Nanobody substitutions against an isoprenyl transferase

Our target was an isoprenyl transferase from Erysipelotrichia.

Target sequence: MVKHVAMIMDGNGRWAKAKGFERTKGHKAGAETIRTIALEANRLGIEALTLYAFSTENWKRPPKEVEYLCKLPKMFFNKYIKELKENNIKVMHIGELERFPSDTVKVILEAERQTIDNTGLKLVIAINYGSRREITLAAQQYAKDVLAGKQSLEIDEATFGSYMMTNGLPEIDLLVRTSGEKRLSNFLLWQLAYAEFVFVDYAWPELDETRFREIIEEFNHRERRFGGV

Starting nanobody sequence: QVQLVETGGGLVQPGGSLRLSCTASGFDFGIYTMNWVRQAPGKGLEWLSGIFYFGDKTYYVDSVKGRFTISRDNAKNTLYLQMNSLQPDDTAVYFCARLYSGNRFSLPNLNYWGQGTQVTVSS

Predicted structure:
């Protein structure tokens, strides 16, 4: 039923602070949650899971924090890629990798290489991603295509949508954000036009299989109420 | 700033061979999948072949399997297409392409392609 879930993974730092842990323990717990939710989404037959890993706005954070955030994808894939591959999960990214450290980029690309032929859940990591940047690039490419005679001046929404980095993925059914904030933070503005939004108060490390299934049931309840007339 | 320049086209007899090259600049070539596409006279774009970042995985449309070989040299920022056993219906403008998102092998979403190189197979 649900095909594509998008998630904003908020609250790792707040969770660690509340428990008296160092910040790195919050990120380690958050990484375990990513693994848990990816495996559960795959088990449930969800086709795609898109995770907001590093926004274009994150570059504005203090330099020591940015340096650490750029290492997180490498740490995640080094620890979990074997299990993801063995469970038929296909790793993909959206966003622009050029600003990331070369060793982090190599690990991301290797994770994609190991899983490129997998047919289960598409685990999509949004890295150096911002929706306004994406739409700007799409408009630029559309204009280039028209000038080259490859595209019409008159197009519909589906045609312009094909210029999004998420083209080829199912439409997003559901956005989830943890840790109490009720905003999109420049995530998937085009793609979320018809999605249901679920905002939960608990932090990302506190999400587990049971809570994830509860969120999916909330989505199903909304559809039954609006689709039942 | 992103540039892709195709070379190596020309006139060749049926059964002949050509090697196309595509030189890339203005982006980090080694982190993108690369593709060859062609456009025959009066027809739309046809995806032919794709190659993964490291050069170790290659993909082909059925009509060119066994005849065409895609390769890349990341140190030279260059993509290649070796075309053997060329037939008249291979006549087309050939383009190299970088997809918008880095790991897909399909039309559309070509980020950048050049003017192309003409291949004509005729006696």
């Amino acid at each position: 039923m649900v095909k594509h879930v998008a998630m904003i993974m908020d609250g790792n730092g707040r969770w660690a602070k509340a428990k008296g842990f160092e910040r790195t323990k919050g990120h380690k717990a958050g990484a375990e949650t990513i693994r848990t939710i990816a495996l559960e989404a795959n088990r449930l037959g969800i086709e795609a899971l898109t995770l907001y890993a590093f926004s274009t706005e994150n570059w504005k954070r203090p330099p020591k924090e940015v340096e650490y955030l750029c290492k997180l994808p490498k740490m995640f894939f080094n620890k979990y890629i074997k299990e993801l591959k063995e469970n038929n999960i296909k790793v993909m990214h959206i966003g622009e990798l050029e600003r990331f450290p070369s060793d982090t980029v190599k690990v991301i690309l290797e994770a994609e290489r190991q899983t490129i032929d997998n047919t289960g859940l598409k685990l999509v990591i949004a890295i150096n991603y911002g929706s306004r940047r994406e739409i700007t690039l799409a408009a630029q490419q559309y204009a280039k295509d028209v000038l080259a005679g490859k595209q019409s001046l008159e197009i519909d929404e589906a045609t312009f949508g094909s210029y999004m980095m998420t083209n080829g993925l199912p439409e997003i059914d559901l956005l989830v954000r943890t840790s109490g904030e009720k905003r999109l933070s420049n995530f998937l503005l085009w793609q979320l036009a018809y999605a249901e939004f679920v905002f939960v108060d608990y932090a990302w490390p506190e999400l587990d299989e049971t809570r994830f299934r509860e969120i999916i049931e909330e989505f199903n309840h909304r559809e039954r109420r609006f689709g039942g007339v | 700033q992103v540039q892709l320049v195709e070379t190596g086209g020309g006139l060749v007899q049926p059964g002949g061979s050509l090697r196309l090259s595509c030189t890339a600049s203005g982006f980090d070539f080694g982190i993108y999948t690369m593709n060859w596409v062609r456009q025959a006279p009066g027809k739309g774009l046809e995806w032919l072949s794709g190659i993964f970042y490291f050069g170790d995985k290659t993909y082909y449309v059925d009509s060119v399997k066994g005849r065409f070989t895609i390769s890349r040299d990341n140190a030279k920022n260059t993509l290649y297409l070796q075309m053997n056993s060329l037939q008249p219906d291979d006549t087309a403008v050939y383009f190299c392409a970088r997809l918008y998102s880095g790991n897909r092998f399909s039309l559309p979403n070509l980020n950048y392609w050049g003017q192309g190189t003409q291949v004509t197979v005729s006696s």

Every structure and outcome here was predicted by computation, and none was measured.

Round one changed the binder's Y to F at position 32 and D to K at 56. Y32 had hydrogen-bonded to target E98, and D56 had formed a salt bridge with target R113. Our calculations indicated that the pair disfavored complex formation. No reliable structure emerged, but phenylalanine lacks the bonding hydroxyl, and lysine may have repelled R113.

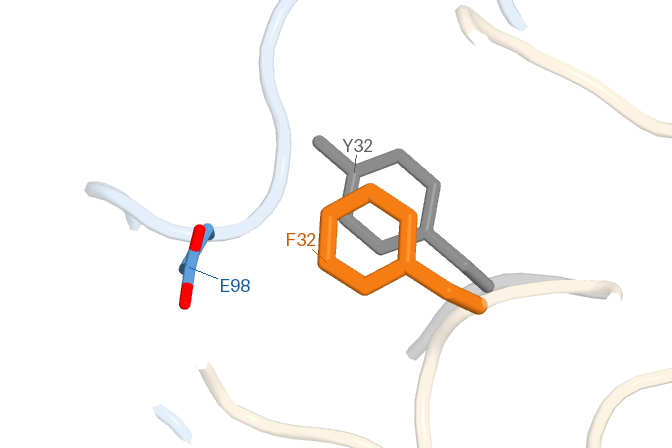
Y to F at position 32 near target E98, with the old side chain gray, the new orange and the target blue. Only one of the repeated predictions is pictured each time, with dashes for its possible hydrogen bonds; some don't hold up in repeat predictions, and the text doesn't count them.

Round two tried K to D at position 57 and Y to K at 100. K57 had paired with target D117, and Y100 had rested against target L137 and M165. Computed binding was far weaker. The binder's placement was uncertain, though an aspartate facing D117 suggested repulsion.

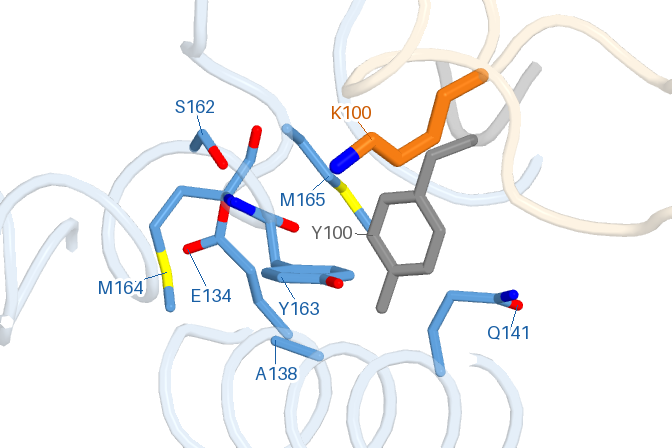
Y to K at position 100, overlaid on the earlier pose near target Q141 and M165.

Round three brought Y to R at position 100, again beside target L137 and M165, and N to D at 111, whose backbone had bonded to target Q141. This pair improved predicted binding and became the current lead. R100 hydrogen-bonded to target Y163's backbone, D111's backbone additionally reached target K144, and binder S106 bonded to target N167. Either substitution could have helped.

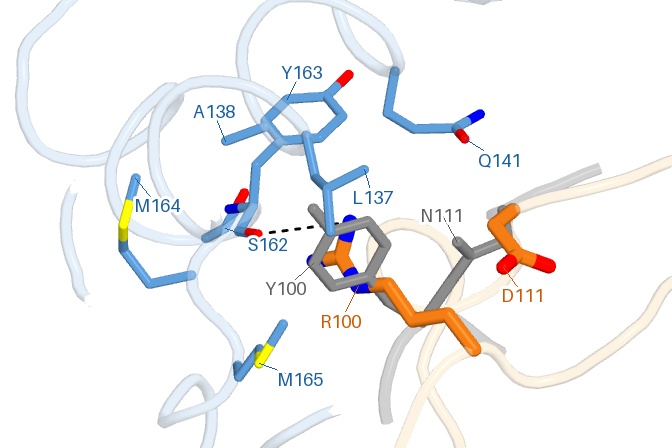
Y to R at position 100 and N to D at 111, near target Q141 and Y163.

Round four changed F to E at position 54 and G to T at 102. F54 had covered target L109, E110 and R113, while G102 had grazed target H93. The calculations strongly disfavored this complex and left its geometry unresolved. Glutamate probably suited that partly nonpolar, partly acidic patch poorly.

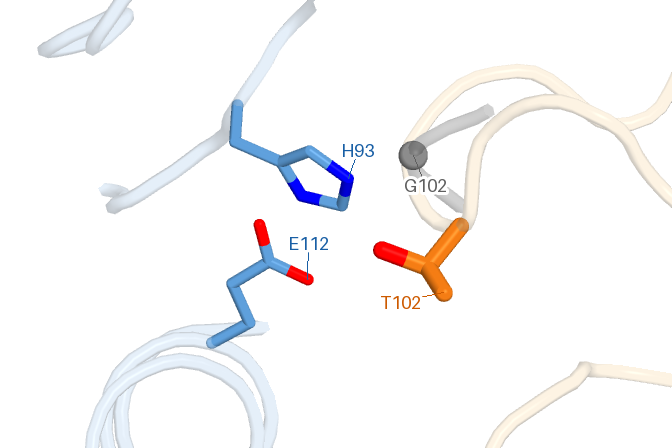
G to T at position 102, overlaid on the earlier pose near target H93 and E112.

Round five tried F to M at position 52 and N to A at 103, where both residues had touched target I116. We computed tighter binding, making this the current lead. M52 reached target R113 as well as I116, A103 made no lasting contact, and binder R100 shifted from target Y163 to M165. Flexible methionine may have fitted better, though its effect was not isolated.

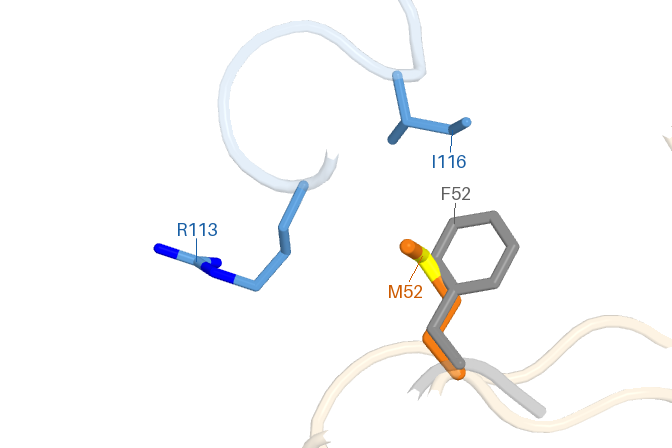
F to M at position 52, near target R113 and I116.

Round six brought F to G at position 27, which had brushed target E98, and F to L at 54, over target L109, E110 and R113. Together they severely impaired predicted binding. G27 made no steady contact, L54 kept only R113, and binder I31 and Y32 lost some packing. Both rings may have helped seat their loops.

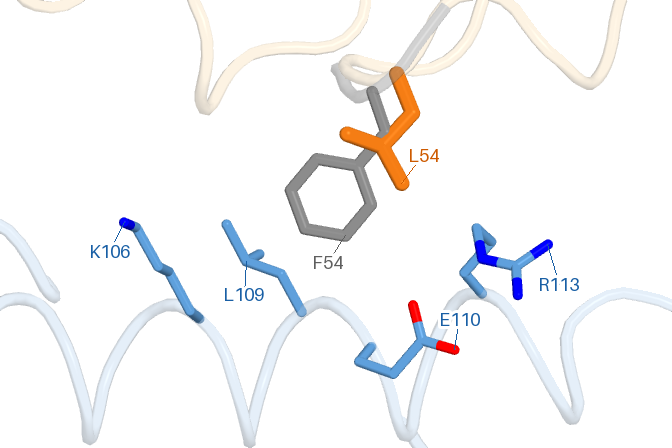
F to L at position 54, near target L109, E110 and R113.

Round seven changed Y to K at position 32, the partner of target E98, and R to Y at 104, which had bonded to target N167's backbone. Our calculations indicated a less favorable complex. K32 formed a salt bridge with E98, and Y104 lay against target M92, K122, G168 and L169. These gains apparently could not replace the lost ring packing and backbone bond.

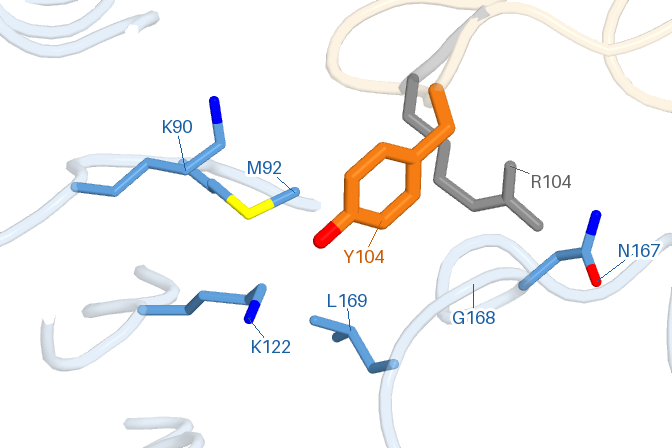
R to Y at position 104, near target M92, N167 and L169.

Round eight tried F to N at position 54 and R to V at 100. F54 had covered the patch around target L109, and R100 had engaged target M164 and M165. Binding was computed to be much weaker, with no dependable pose. Both shorter side chains plausibly gave up useful packing.

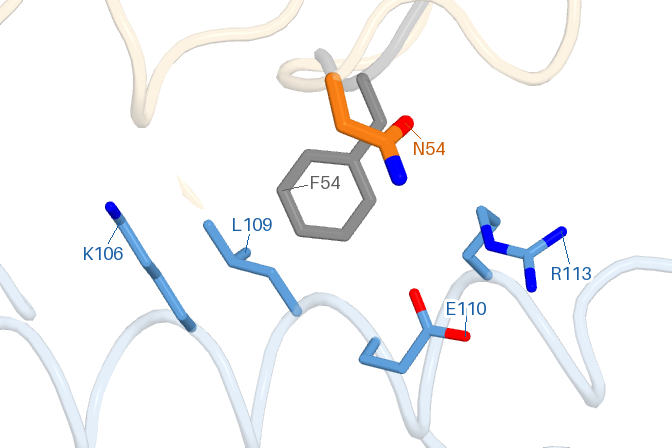
F to N at position 54, near target L109, E110 and R113.

Round nine combined S to L at position 101, R to S at 104 and Y to W at 112. The originals had respectively bonded to target H93, bonded to N167 and grazed K144. Predicted binding suffered greatly. L101 touched target H93, L97, E98 and L109, while S104 and W112 made only glancing contacts. Binder Y32 lost its hold on E98, perhaps crowded out by leucine.

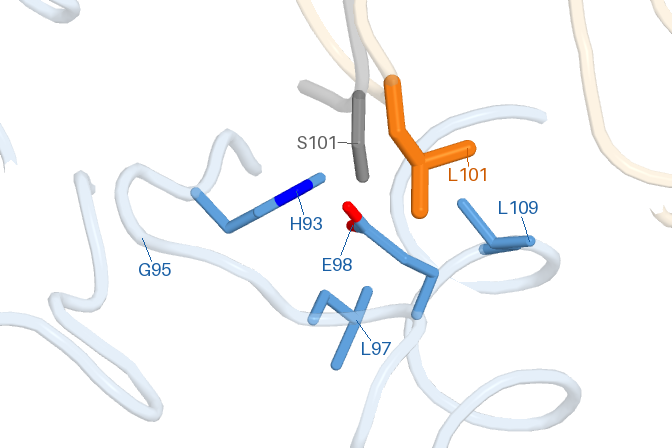
S to L at position 101, near target H93, L97 and E98.

Round ten changed Y to I at position 53 and P to L at 108. Y53 had bonded to the target backbone at L109 and R113, and P108 had leaned on target S162. Our calculations strongly disfavored the complex and gave no trustworthy arrangement. Losing tyrosine's hydroxyl or proline's rigidity could have been responsible.

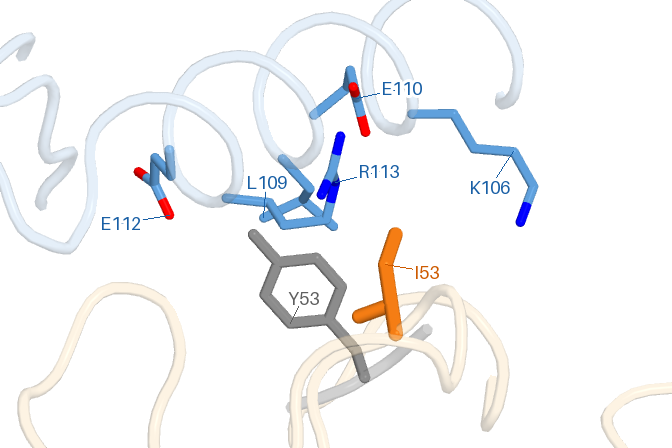
Y to I at position 53, near target L109, E112 and R113.

Round eleven combined I to F at position 31, D to Y at 56 and N to T at 109. I31 had nestled against target E98, V105 and L109, D56 had paired with target R113, and N109 had skimmed target S162 and N167. We computed far weaker binding. F31 traded E98 for target S102, Y56 met target E110 and R113, and T109 stayed peripheral. Binder F54 lost R113, suggesting that the added bulk displaced it.

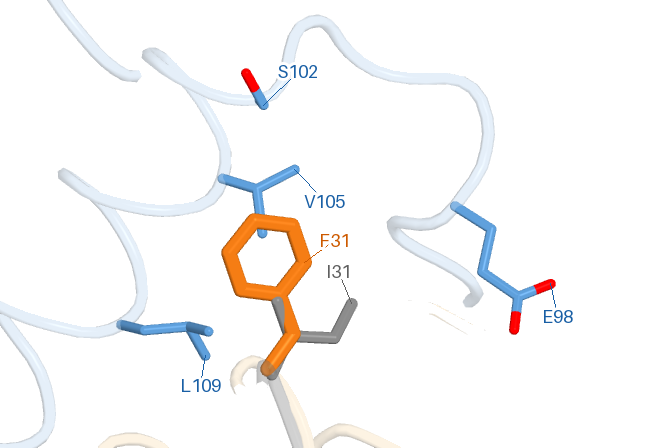
I to F at position 31, near target S102, V105 and L109.

Round twelve tried Y to T at position 32 and S to T at 101, the hydrogen-bond partners of target E98 and H93 respectively. These substitutions sharply reduced predicted binding. No clear pose emerged, but T32 was probably too short to reach E98.

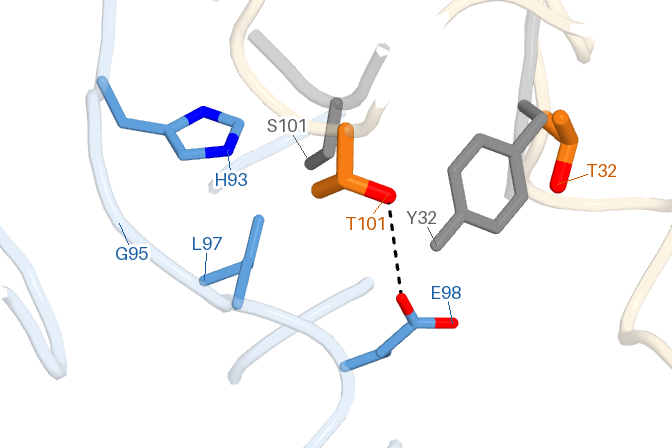
Y to T at position 32 and S to T at 101, near target H93 and E98.

Round thirteen brought F to N at position 27, I to H at 31 and R to L at 100. F27 had brushed target E98, I31 had met target V105 and L109, and R100 had bonded to target M164's backbone. The calculations weighed heavily against this complex, leaving its structure uncertain. Polar histidine may have suited the hydrophobic patch poorly.

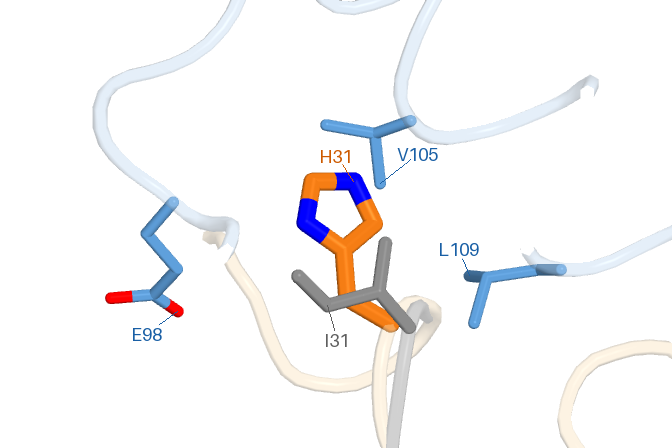
I to H at position 31, overlaid on the earlier pose near target E98, V105 and L109.

Round fourteen changed G to Q at position 102, lightly touching target H93, and P to Y at 108, resting on target S162. Computed binding fell steeply. Yet Q102 pressed against H93, and Y108 spread across target T159, S162 and Y163. The contacts did not explain the loss.

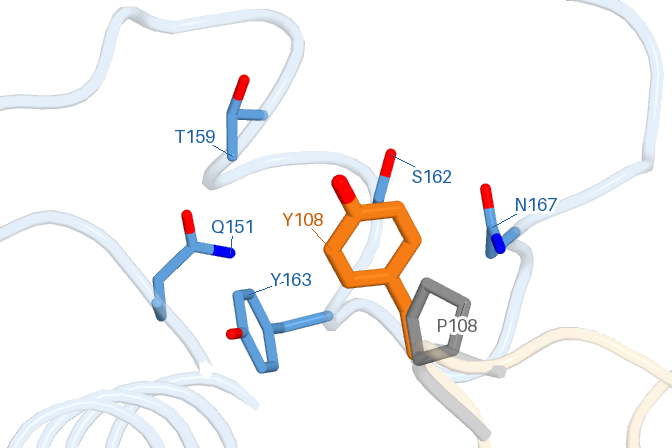
P to Y at position 108, near target T159, S162 and Y163.

Round fifteen combined I to V at position 31, S to M at 106 and D to F at 111. I31 had covered the patch around target V105, S106 had grazed target N167, and D111's backbone had bonded to target K144. The trio greatly impaired predicted binding, and no pose was convincing. Reduced packing at 31 or the lost charge near K144 may have contributed.

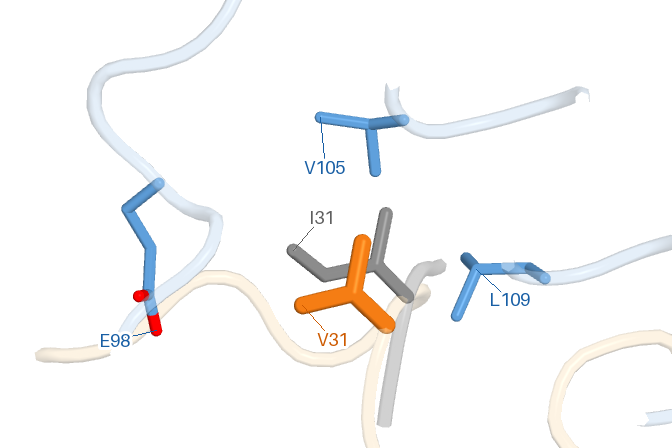
I to V at position 31, near target E98, V105 and L109.

Round sixteen tried L to N at position 110, which had skimmed target Q141, and D to H at 111, the partner of target K144. Our calculations indicated a far less favorable complex. N110 held no stable contact, and H111's backbone bonded to Q141 instead. Removing the leucine or the acid may have unsettled the loop's base.

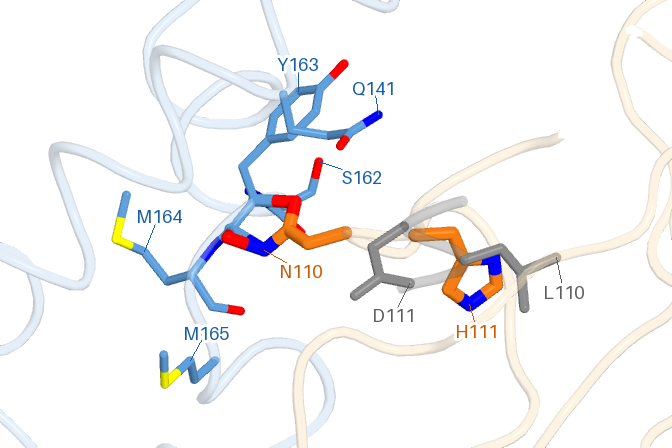
L to N at position 110 and D to H at 111, near target Q141 and Y163.

Round seventeen combined T to V at position 33, D to Q at 56 and Y to D at 112. T33 had lacked steady target contact, D56 had paired with target R113, and Y112 had grazed target K144. We computed tighter binding, and this became the current lead. Q56 lay against R113 without a salt bridge, while V33 and D112 added no contacts. Binder Y53, R100 and S101 found new hydrogen bonds to target E112, Q141 and the L97 backbone respectively, perhaps outweighing contacts lost elsewhere.

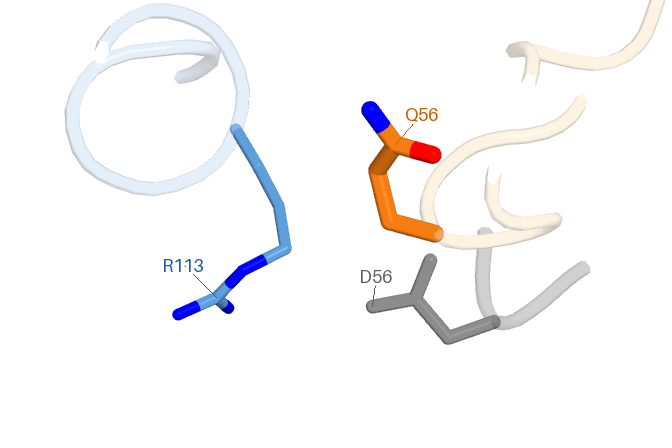
D to Q at position 56, near target R113.

That design, carrying the substitutions from rounds three, five and seventeen, was the best overall and ranked far above the start in predicted binding.

Its sequence: QVQLVETGGGLVQPGGSLRLSCTASGFDFGIYVMNWVRQAPGKGLEWLSGIMYFGQKTYYVDSVKGRFTISRDNAKNTLYLQMNSLQPDDTAVYFCARLRSGARFSLPNLDDWGQGTQVTVSS

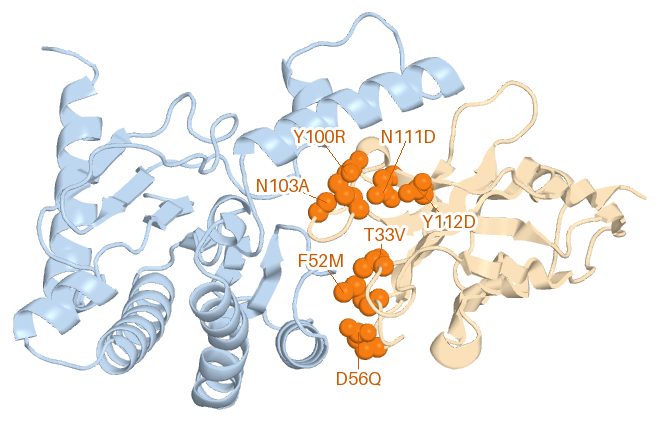
The final complex, with the target pale blue, the binder pale orange and side chains differing from the start as orange spheres.

So what did this target want? The predictions favored a binder with medium-sized, hydrophobic I31 and aromatic Y53 and F54 around target L109, Y32 hydrogen-bonding to target E98, and positive K57 facing target D117. In the binder's long CDR3 loop, they favored small S101 and G102 against the target backbone, long R104 reaching target N167, and compact P108 beside target S162. Flexible M52, small A103, polar Q56, basic R100 and acidic D111 belonged to favored combinations, as did V33 and D112, though none was tested alone.

The predictions argued against variants that removed the rings at binder positions 32, 53 or 54, set like charges against target R113 from position 56 or D117 from 57, or added bulk at 31, 101, 102 or 108. Larger side chains often touched more of the target and still ranked lower.